A tryptophan in a loop marks the site studied here on a DUF6950 family protein from Sinorhizobium. The binder is an antibody Fv with heavy (HC) and light (LC) chains. Every structure and binding outcome below comes from prediction, and none from measurement.

Target sequence, possibly a single domain: MRETLAQFIAANSAMPWTPGGAVDCCLALAEWAIWLGYPDPAAHLRGAYEPGQGQLDILARYGGALPLVASCAAAIGGRPVAVPEIGNIGVVGSARNPLRQFGVIHDGHSWLTRTPTGWTTVSAKALGIWKI

Starting antibody: VH: QVQLQHSGGGLEQPGGSLRISCAASGFDFGSSQMSWVRQAPGKGLQWVSTIKGRGGTTHYADSVRGRFTVSRDTSKNMVYLQMNSLRVEDTALYYCVKHDIFDDFWGQGTLVTVSS VL: DIQMTQSPATLSVSPGETVTLSCRASQSLYGFYAWYRHKAGQAPMILVSGINILDSGAPARFSGSGYGTEFTLTITSLQSEDFAVYYCLQILADPYTFGQGTKVEVK

Folding the sequences together gives this model.
Amino acid sequence: MRETLAQFIAANSAMPWTPGGAVDCCLALAEWAIWLGYPDPAAHLRGAYEPGQGQLDILARYGGALPLVASCAAAIGGRPVAVPEIGNIGVVGSARNPLRQFGVIHDGHSWLTRTPTGWTTVSAKALGIWKI
Amino acid sequence: QVQLQHSGGGLEQPGGSLRISCAASGFDFGSSQMSWVRQAPGKGLQWVSTIKGRGGTTHYADSVRGRFTVSRDTSKNMVYLQMNSLRVEDTALYYCVKHDIFDDFWGQGTLVTVSS
Amino acid sequence: DIQMTQSPATLSVSPGETVTLSCRASQSLYGFYAWYRHKAGQAPMILVSGINILDSGAPARFSGSGYGTEFTLTITSLQSEDFAVYYCLQILADPYTFGQGTKVEVK
């Protein structure tokens, strides 16, 4: 798991930041699922929103990243877990403000989120965690 | 209930050294990013340094790189700024800041004065 | 380091007016920015971050706009506490950098 996650992070970091297209903080979780051999759980989201305000609008429509990631995880048979392990996907952020929720992957030590410049650690409360 | 309590300010001469401190409570300190921000008299805000959570990477403004060192003591919930080779332009009110995607909390600041 | 340039330097306005403050970055921020209000004698207060996300402690009269290199803060119906200095901050790359500030003062 650690080696395959490291290979994914390296490859995914080279992809252009394209919210609603190839990569953003939530679509990167779908790319990880694809890397592991699942069908694309976010196919319906690609091309469905534009960078910037479109990102906020799509999150508001779904009630935040938490319900969005939860539905995508369920679609590929992802199992909710209480304690994160390496390779688990998650959502961190505010339970009260759905626009302040972010998709993350656990590296065994920290939560990682995808930004325009690559992957960075984030320290925040996990709102949901799934094994895939 | 996040609290950031400053200590260690004061007066120093150019070329001298000073350490300022910030005691943190009310959150998971070990995993949190902590920063120092300053405002010199009559000037704007400047982000001085950051120490990332777990992993401990550090970052600095160009004007202080090589002279200032940010550090933390997780057992005491303390963040420090060691300021060496002080210059008059380092005179400022220094804020301890907890800033991440979700939280933004500032201490009251501590004054550092550098003059001969 | 990413440079942040604010305009105007000073804005003289009356209570109840609507104003727009501007910030320009030396490179695209992809919405990774914040706006602060700083009143004398108080710590800076975050208002808006990430494209247009209002902070839970900030009044609803504040809103942000911008994704690339150009950002605005709009303040509707200025209140007495809004006569202060405003800063934009980029949070895309370390070290974070502030703009030089815009002073909003009573006319």

Numbering runs sequentially along each chain, following no antibody scheme, and residues without HC or LC belong to the target. Initially, LC Tyr30 and LC Phe32 rest against that tryptophan, Trp17, while CDR-H3 covers the strand residues Val92, Phe102 and Val122. Each mutant is compared with the template, the best design so far.

## HC 101 and LC 51

What does HC Ile101→Val + LC Ile51→Gly do? The predicted effect is negative. HC Val101 keeps isoleucine's contacts with Phe102 and Val122, but LC Gly51 has no side chain to lay against Gly52 and Leu56. The pose shifts and other light-chain packing loosens. Lost nonpolar surface is a plausible cause, though neither substitution is tested alone.

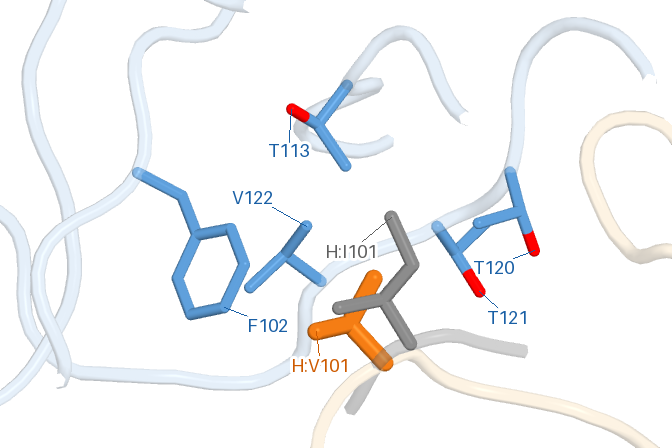
HC Ile101→Val near Phe102 and Val122, with the old binder laid onto the new pose, the old side chain gray, the new one orange and target residues blue. Here and below, any dashes link polar atoms that lie close in one sampled model; the description keeps to bonds found in a majority of the models.

## HC 31 and LC 53

How does HC Ser31→Asn + LC Ile53→Phe fare? Predicted binding is improved, and this mutant becomes the template. In CDR-L2, the broad ring keeps isoleucine's contacts with Leu56, Leu99 and Arg100 and also reaches Asn97. In CDR-H1, serine only grazes Ser123, and asparagine brushes His109 and Ser110 as well. HC Asp103 gains a hydrogen bond to Ser94. Fuller coverage by the ring may help, but the credit belongs to the pair.

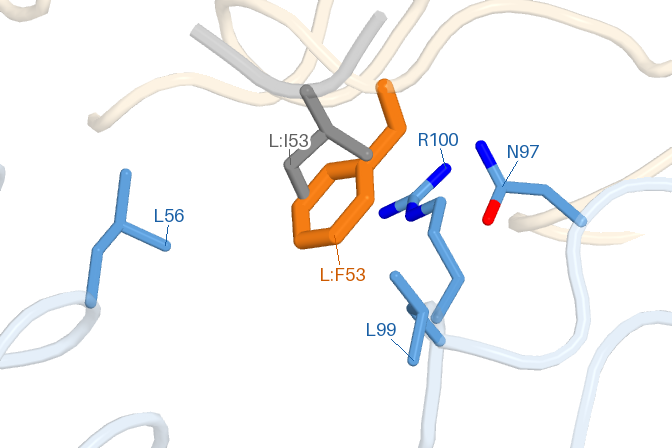
LC Ile53→Phe with Leu56, Asn97, Leu99 and Arg100.

## HC 103 and LC 56

What comes of HC Asp103→Glu + LC Ser56→Thr? The pair is predicted to be harmful. HC Asp103, in CDR-H3, hydrogen-bonds to Ser94 and the Ala95 backbone and lies against Arg96, whereas glutamate hardly reaches Ser94. LC Thr56 stays on Arg96 but loses serine's backbone-to-backbone hydrogen bond. Glutamate has the same charge as aspartate, so its extra length may be what fits this loop poorly.

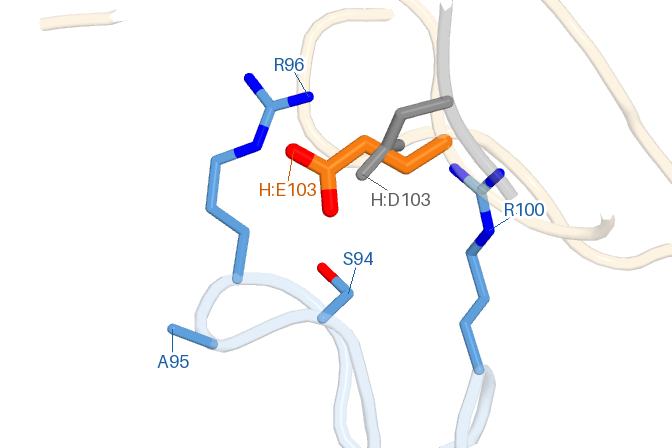
HC Asp103→Glu with Ser94, Ala95, Arg96 and Arg100.

## LC 54 and LC 55

How does the complex respond to LC Leu54→Gln + LC Asp55→Gln? Predicted binding is sharply reduced. In the template, the LC Leu54 backbone hydrogen-bonds to Asn97, and LC Asp55 forms a salt bridge with Arg96, having paired with Arg100 in the starting design. Neutral glutamine cannot make that bridge, which may matter, but the mutant cannot be placed reliably enough to read its contacts.

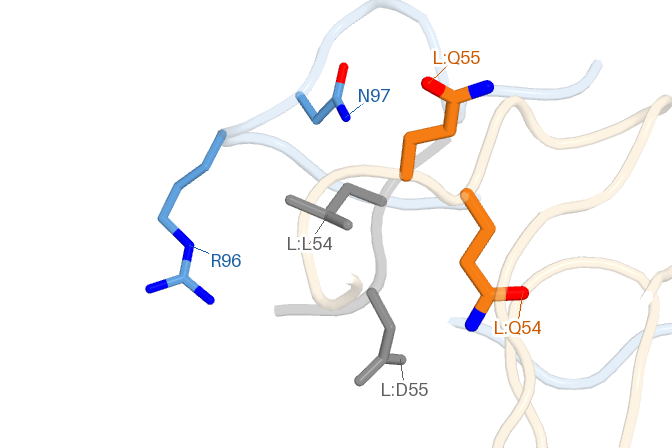
LC Leu54→Gln + LC Asp55→Gln with Arg96 and Asn97.

## HC 54 and LC 55

What happens with HC Arg54→Asn + LC Asp55→Glu? The predicted effect is strongly negative. In CDR-H2, asparagine keeps arginine's hydrogen bond to Ser110 but loses its salt bridge with Asp107 and its contact with His109. LC Glu55 pairs with Arg100 in place of Arg96, and CDR-H3 loses contacts with Ser94. Either altered charge pairing could be responsible.

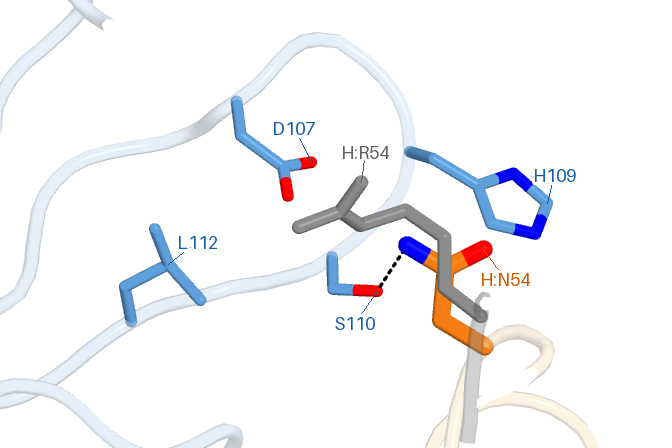
HC Arg54→Asn with Asp107, His109, Ser110 and Leu112.

## LC 92

What does LC Leu92→Met change? Predicted binding is essentially unchanged, and the template stays. Leucine, in CDR-L3, rests against Pro116 and Thr117. Methionine keeps the proline contact and meets Thr117 through a backbone hydrogen bond, while LC Phe53 slips off Leu99. This spot seems to accept either nonpolar side chain.

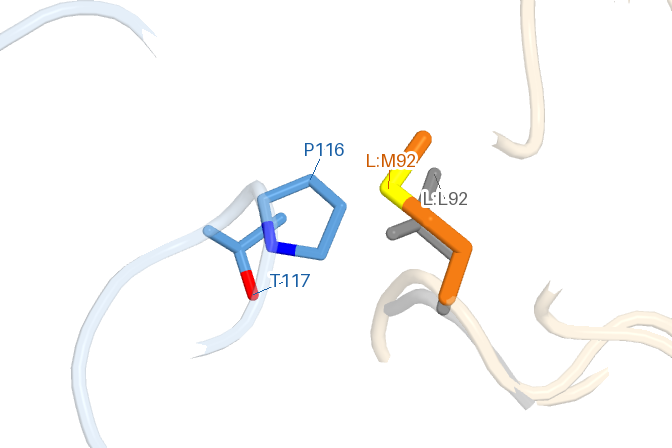
LC Leu92→Met with Pro116 and Thr117.

## HC 32 and HC 103

Where does HC Ser32→Tyr + HC Asp103→Thr lead? It is predicted to be very harmful. In the template, HC Ser32 hydrogen-bonds to Ser123, and HC Asp103 holds Ser94 and Ala95. Tyrosine is far bulkier than serine, and threonine lacks aspartate's carboxylate. Either could upset the fit, but no dependable model of the complex emerges to show which.

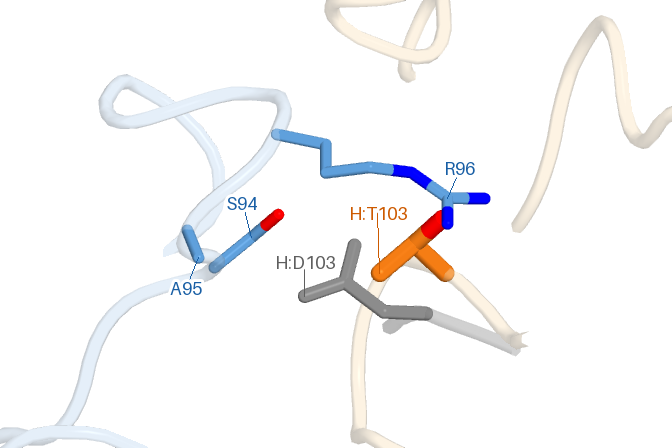
HC Asp103→Thr near Ser94, Ala95 and Arg96, with the mutant laid onto the template's pose.

## HC 102

What is the result of HC Phe102→Val? The predicted effect is positive, and this mutant is the new template. The CDR-H3 ring spreads across Val92, Gly93, Ser94, Arg100, Gln101, Ala124 and the target's own Phe102. Valine keeps Ser94, Phe102 and Ala124 and adds Val122. HC Ile101 also gains contact with Val122, and HC Asp100 hydrogen-bonds to the Ser123 backbone. The smaller side chain probably lets the whole loop settle better against the target.

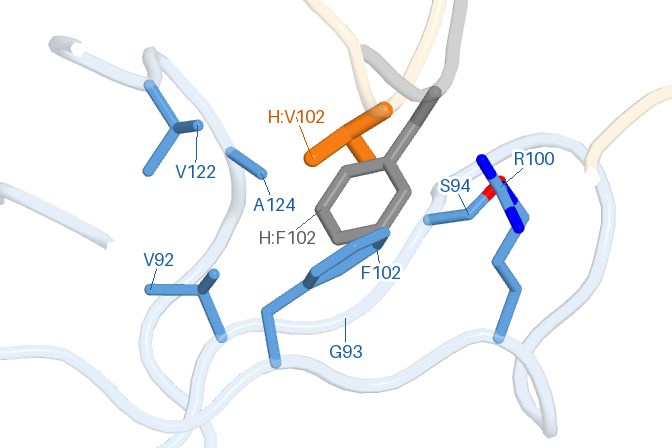
HC Phe102→Val with Val92, Gly93, Ser94, Arg100, Phe102, Val122 and Ala124.

## HC 32 and LC 55

How does HC Ser32→Tyr + LC Asp55→Arg turn out? Predicted binding is greatly reduced. Tyrosine replaces the small hydrogen-bond partner of Ser123, and arginine puts a positive charge where aspartate paired with Arg96. Crowding and repulsion are both plausible, but the pose is too uncertain to confirm either.

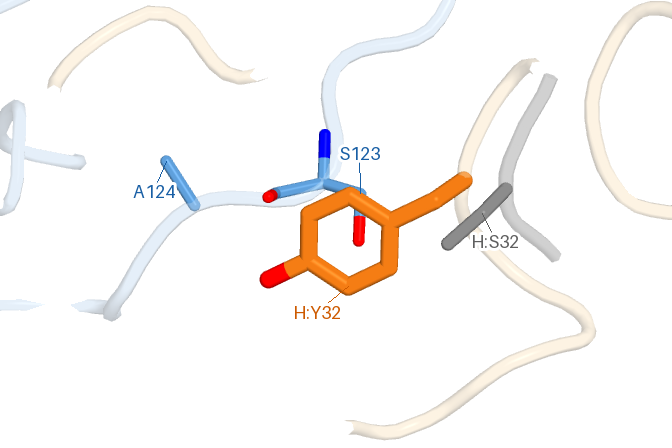
HC Ser32→Tyr near Ser123 and Ala124, with the mutant laid onto the template's pose.

## LC 55

What does LC Asp55→Thr do by itself? The substitution is predicted to be very harmful. The salt bridge with Arg96 disappears, and threonine finds no lasting partner. Across the interface, HC Val102 loses Ser94 and Val122. This single change isolates the value of the aspartate, whose pairing with Arg96 probably steadies the wider pose.

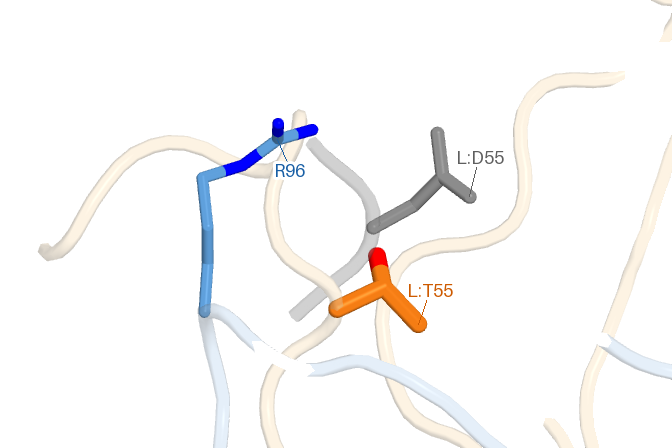
LC Asp55→Thr with Arg96.

## HC 103 and LC 53

What follows from HC Asp103→Gln + LC Phe53→Gln? The predicted effect is negative. HC Gln103 gives up aspartate's hydrogen bonds to Ser94 and Ala95 and keeps no stable contact. LC Gln53 still meets Leu99 and Arg100 but leaves Leu56 and Asn97, and LC Leu54 loses its bond to Asn97. A polar amide is probably a poorer cover for leucines than a ring, though both substitutions may contribute.

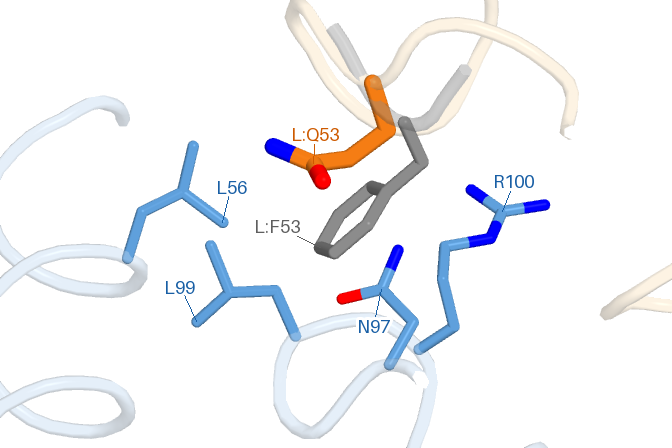
LC Phe53→Gln with Leu56, Asn97, Leu99 and Arg100.

## HC 102 again

How does HC Val102→Thr compare? Predicted binding is much reduced. Threonine keeps Phe102 and Ala124 but exchanges Ser94 and Val122 for Gly93 and a backbone hydrogen bond to Arg100. HC Asp100 lets go of Val122 and Ser123. Since threonine is nearly valine's shape, the likely problem is a hydroxyl replacing a methyl on a largely nonpolar patch.

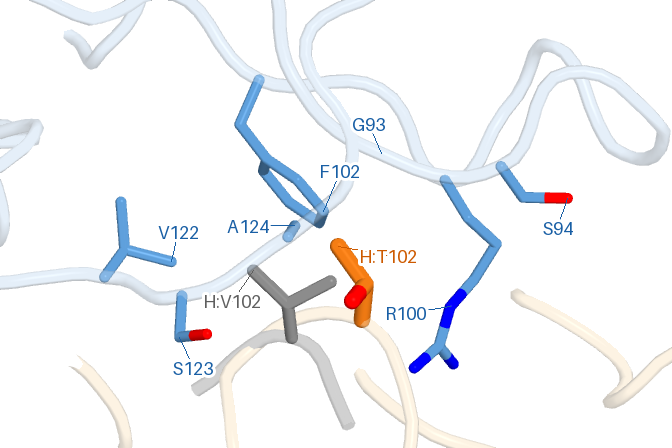
HC Val102→Thr with Gly93, Ser94, Arg100, Phe102, Val122, Ser123 and Ala124.

## HC 53 and LC 31

What is the effect of HC Gly53→Pro + LC Gly31→Asp? The pair is predicted to be helpful and is carried forward as the template. Neither glycine has a lasting target contact. Proline now lies against Thr121, and aspartate, in CDR-L1, lightly touches Gln55. Proline may also stiffen CDR-H2, but the two contributions cannot be separated.

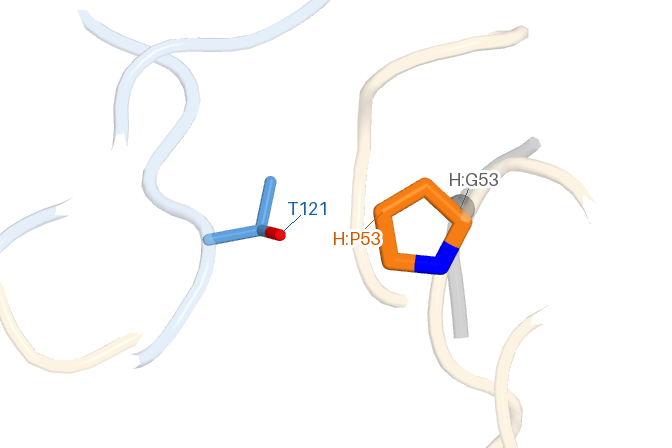
HC Gly53→Pro with Thr121.

## HC 32 and HC 53

What does HC Ser32→Gln + HC Pro53→His bring? Predicted binding is about the same, so the template is kept. Histidine takes over proline's contact with Thr121. Glutamine only skims Ser123, losing serine's hydrogen bond, and HC Arg54 loses its bond to His109. Those bonds appear dispensable in this combination, and so does proline's rigidity.

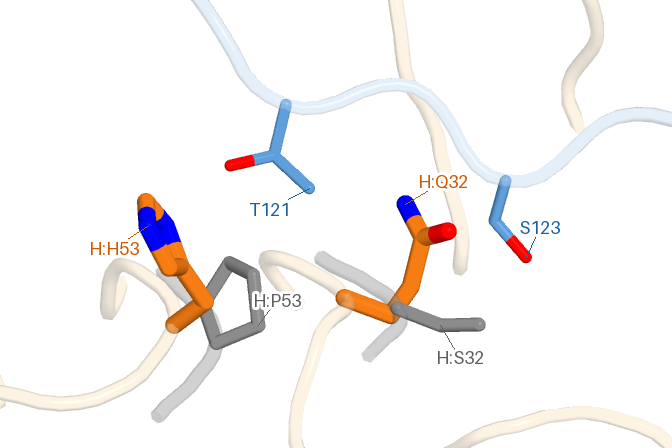
HC Pro53→His + HC Ser32→Gln with Thr121 and Ser123.

## The resulting design and its target

The best design carries HC Ser31→Asn + HC Gly53→Pro + HC Phe102→Val + LC Gly31→Asp + LC Ile53→Phe. Its predicted binding is far better than that of the starting antibody, and its interface is modelled with confidence.

Final antibody: VH: QVQLQHSGGGLEQPGGSLRISCAASGFDFGNSQMSWVRQAPGKGLQWVSTIKPRGGTTHYADSVRGRFTVSRDTSKNMVYLQMNSLRVEDTALYYCVKHDIVDDFWGQGTLVTVSS VL: DIQMTQSPATLSVSPGETVTLSCRASQSLYDFYAWYRHKAGQAPMILVSGINFLDSGAPARFSGSGYGTEFTLTITSLQSEDFAVYYCLQILADPYTFGQGTKVEVK

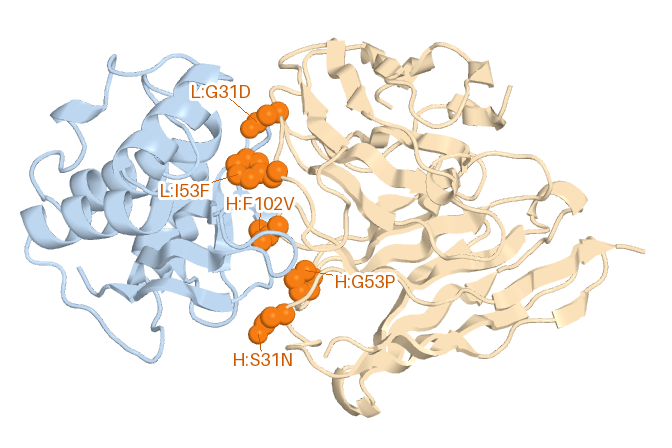
The whole final complex, with the target pale blue, the binder pale orange and side chains that differ from the start as orange spheres.

What does this target want from a binder? The predictions most clearly favor aspartate at LC 55, opposite Arg96, and compact, nonpolar valine at HC 102, against Phe102, Val122 and Ala124. Threonine is strongly disfavored at both, and phenylalanine at HC 102 does less well than valine.

On evidence from paired substitutions, the predictions also favor aspartate at HC 103 for the Ser94 loop, phenylalanine at LC 53 over Leu56 and Leu99, arginine at HC 54 near His109, and isoleucine at HC 101 and LC 51. Proline or histidine at HC 53 can meet Thr121, and leucine or methionine at LC 92 suits Pro116. LC Tyr30 and LC Phe32 cover Trp17 in the final model but are never varied.

The predictions argue against lengthening or neutralizing LC Asp55 or HC Asp103, reversing the charge at LC 55, or placing tyrosine at HC 32, although most of these changes are seen only alongside another substitution.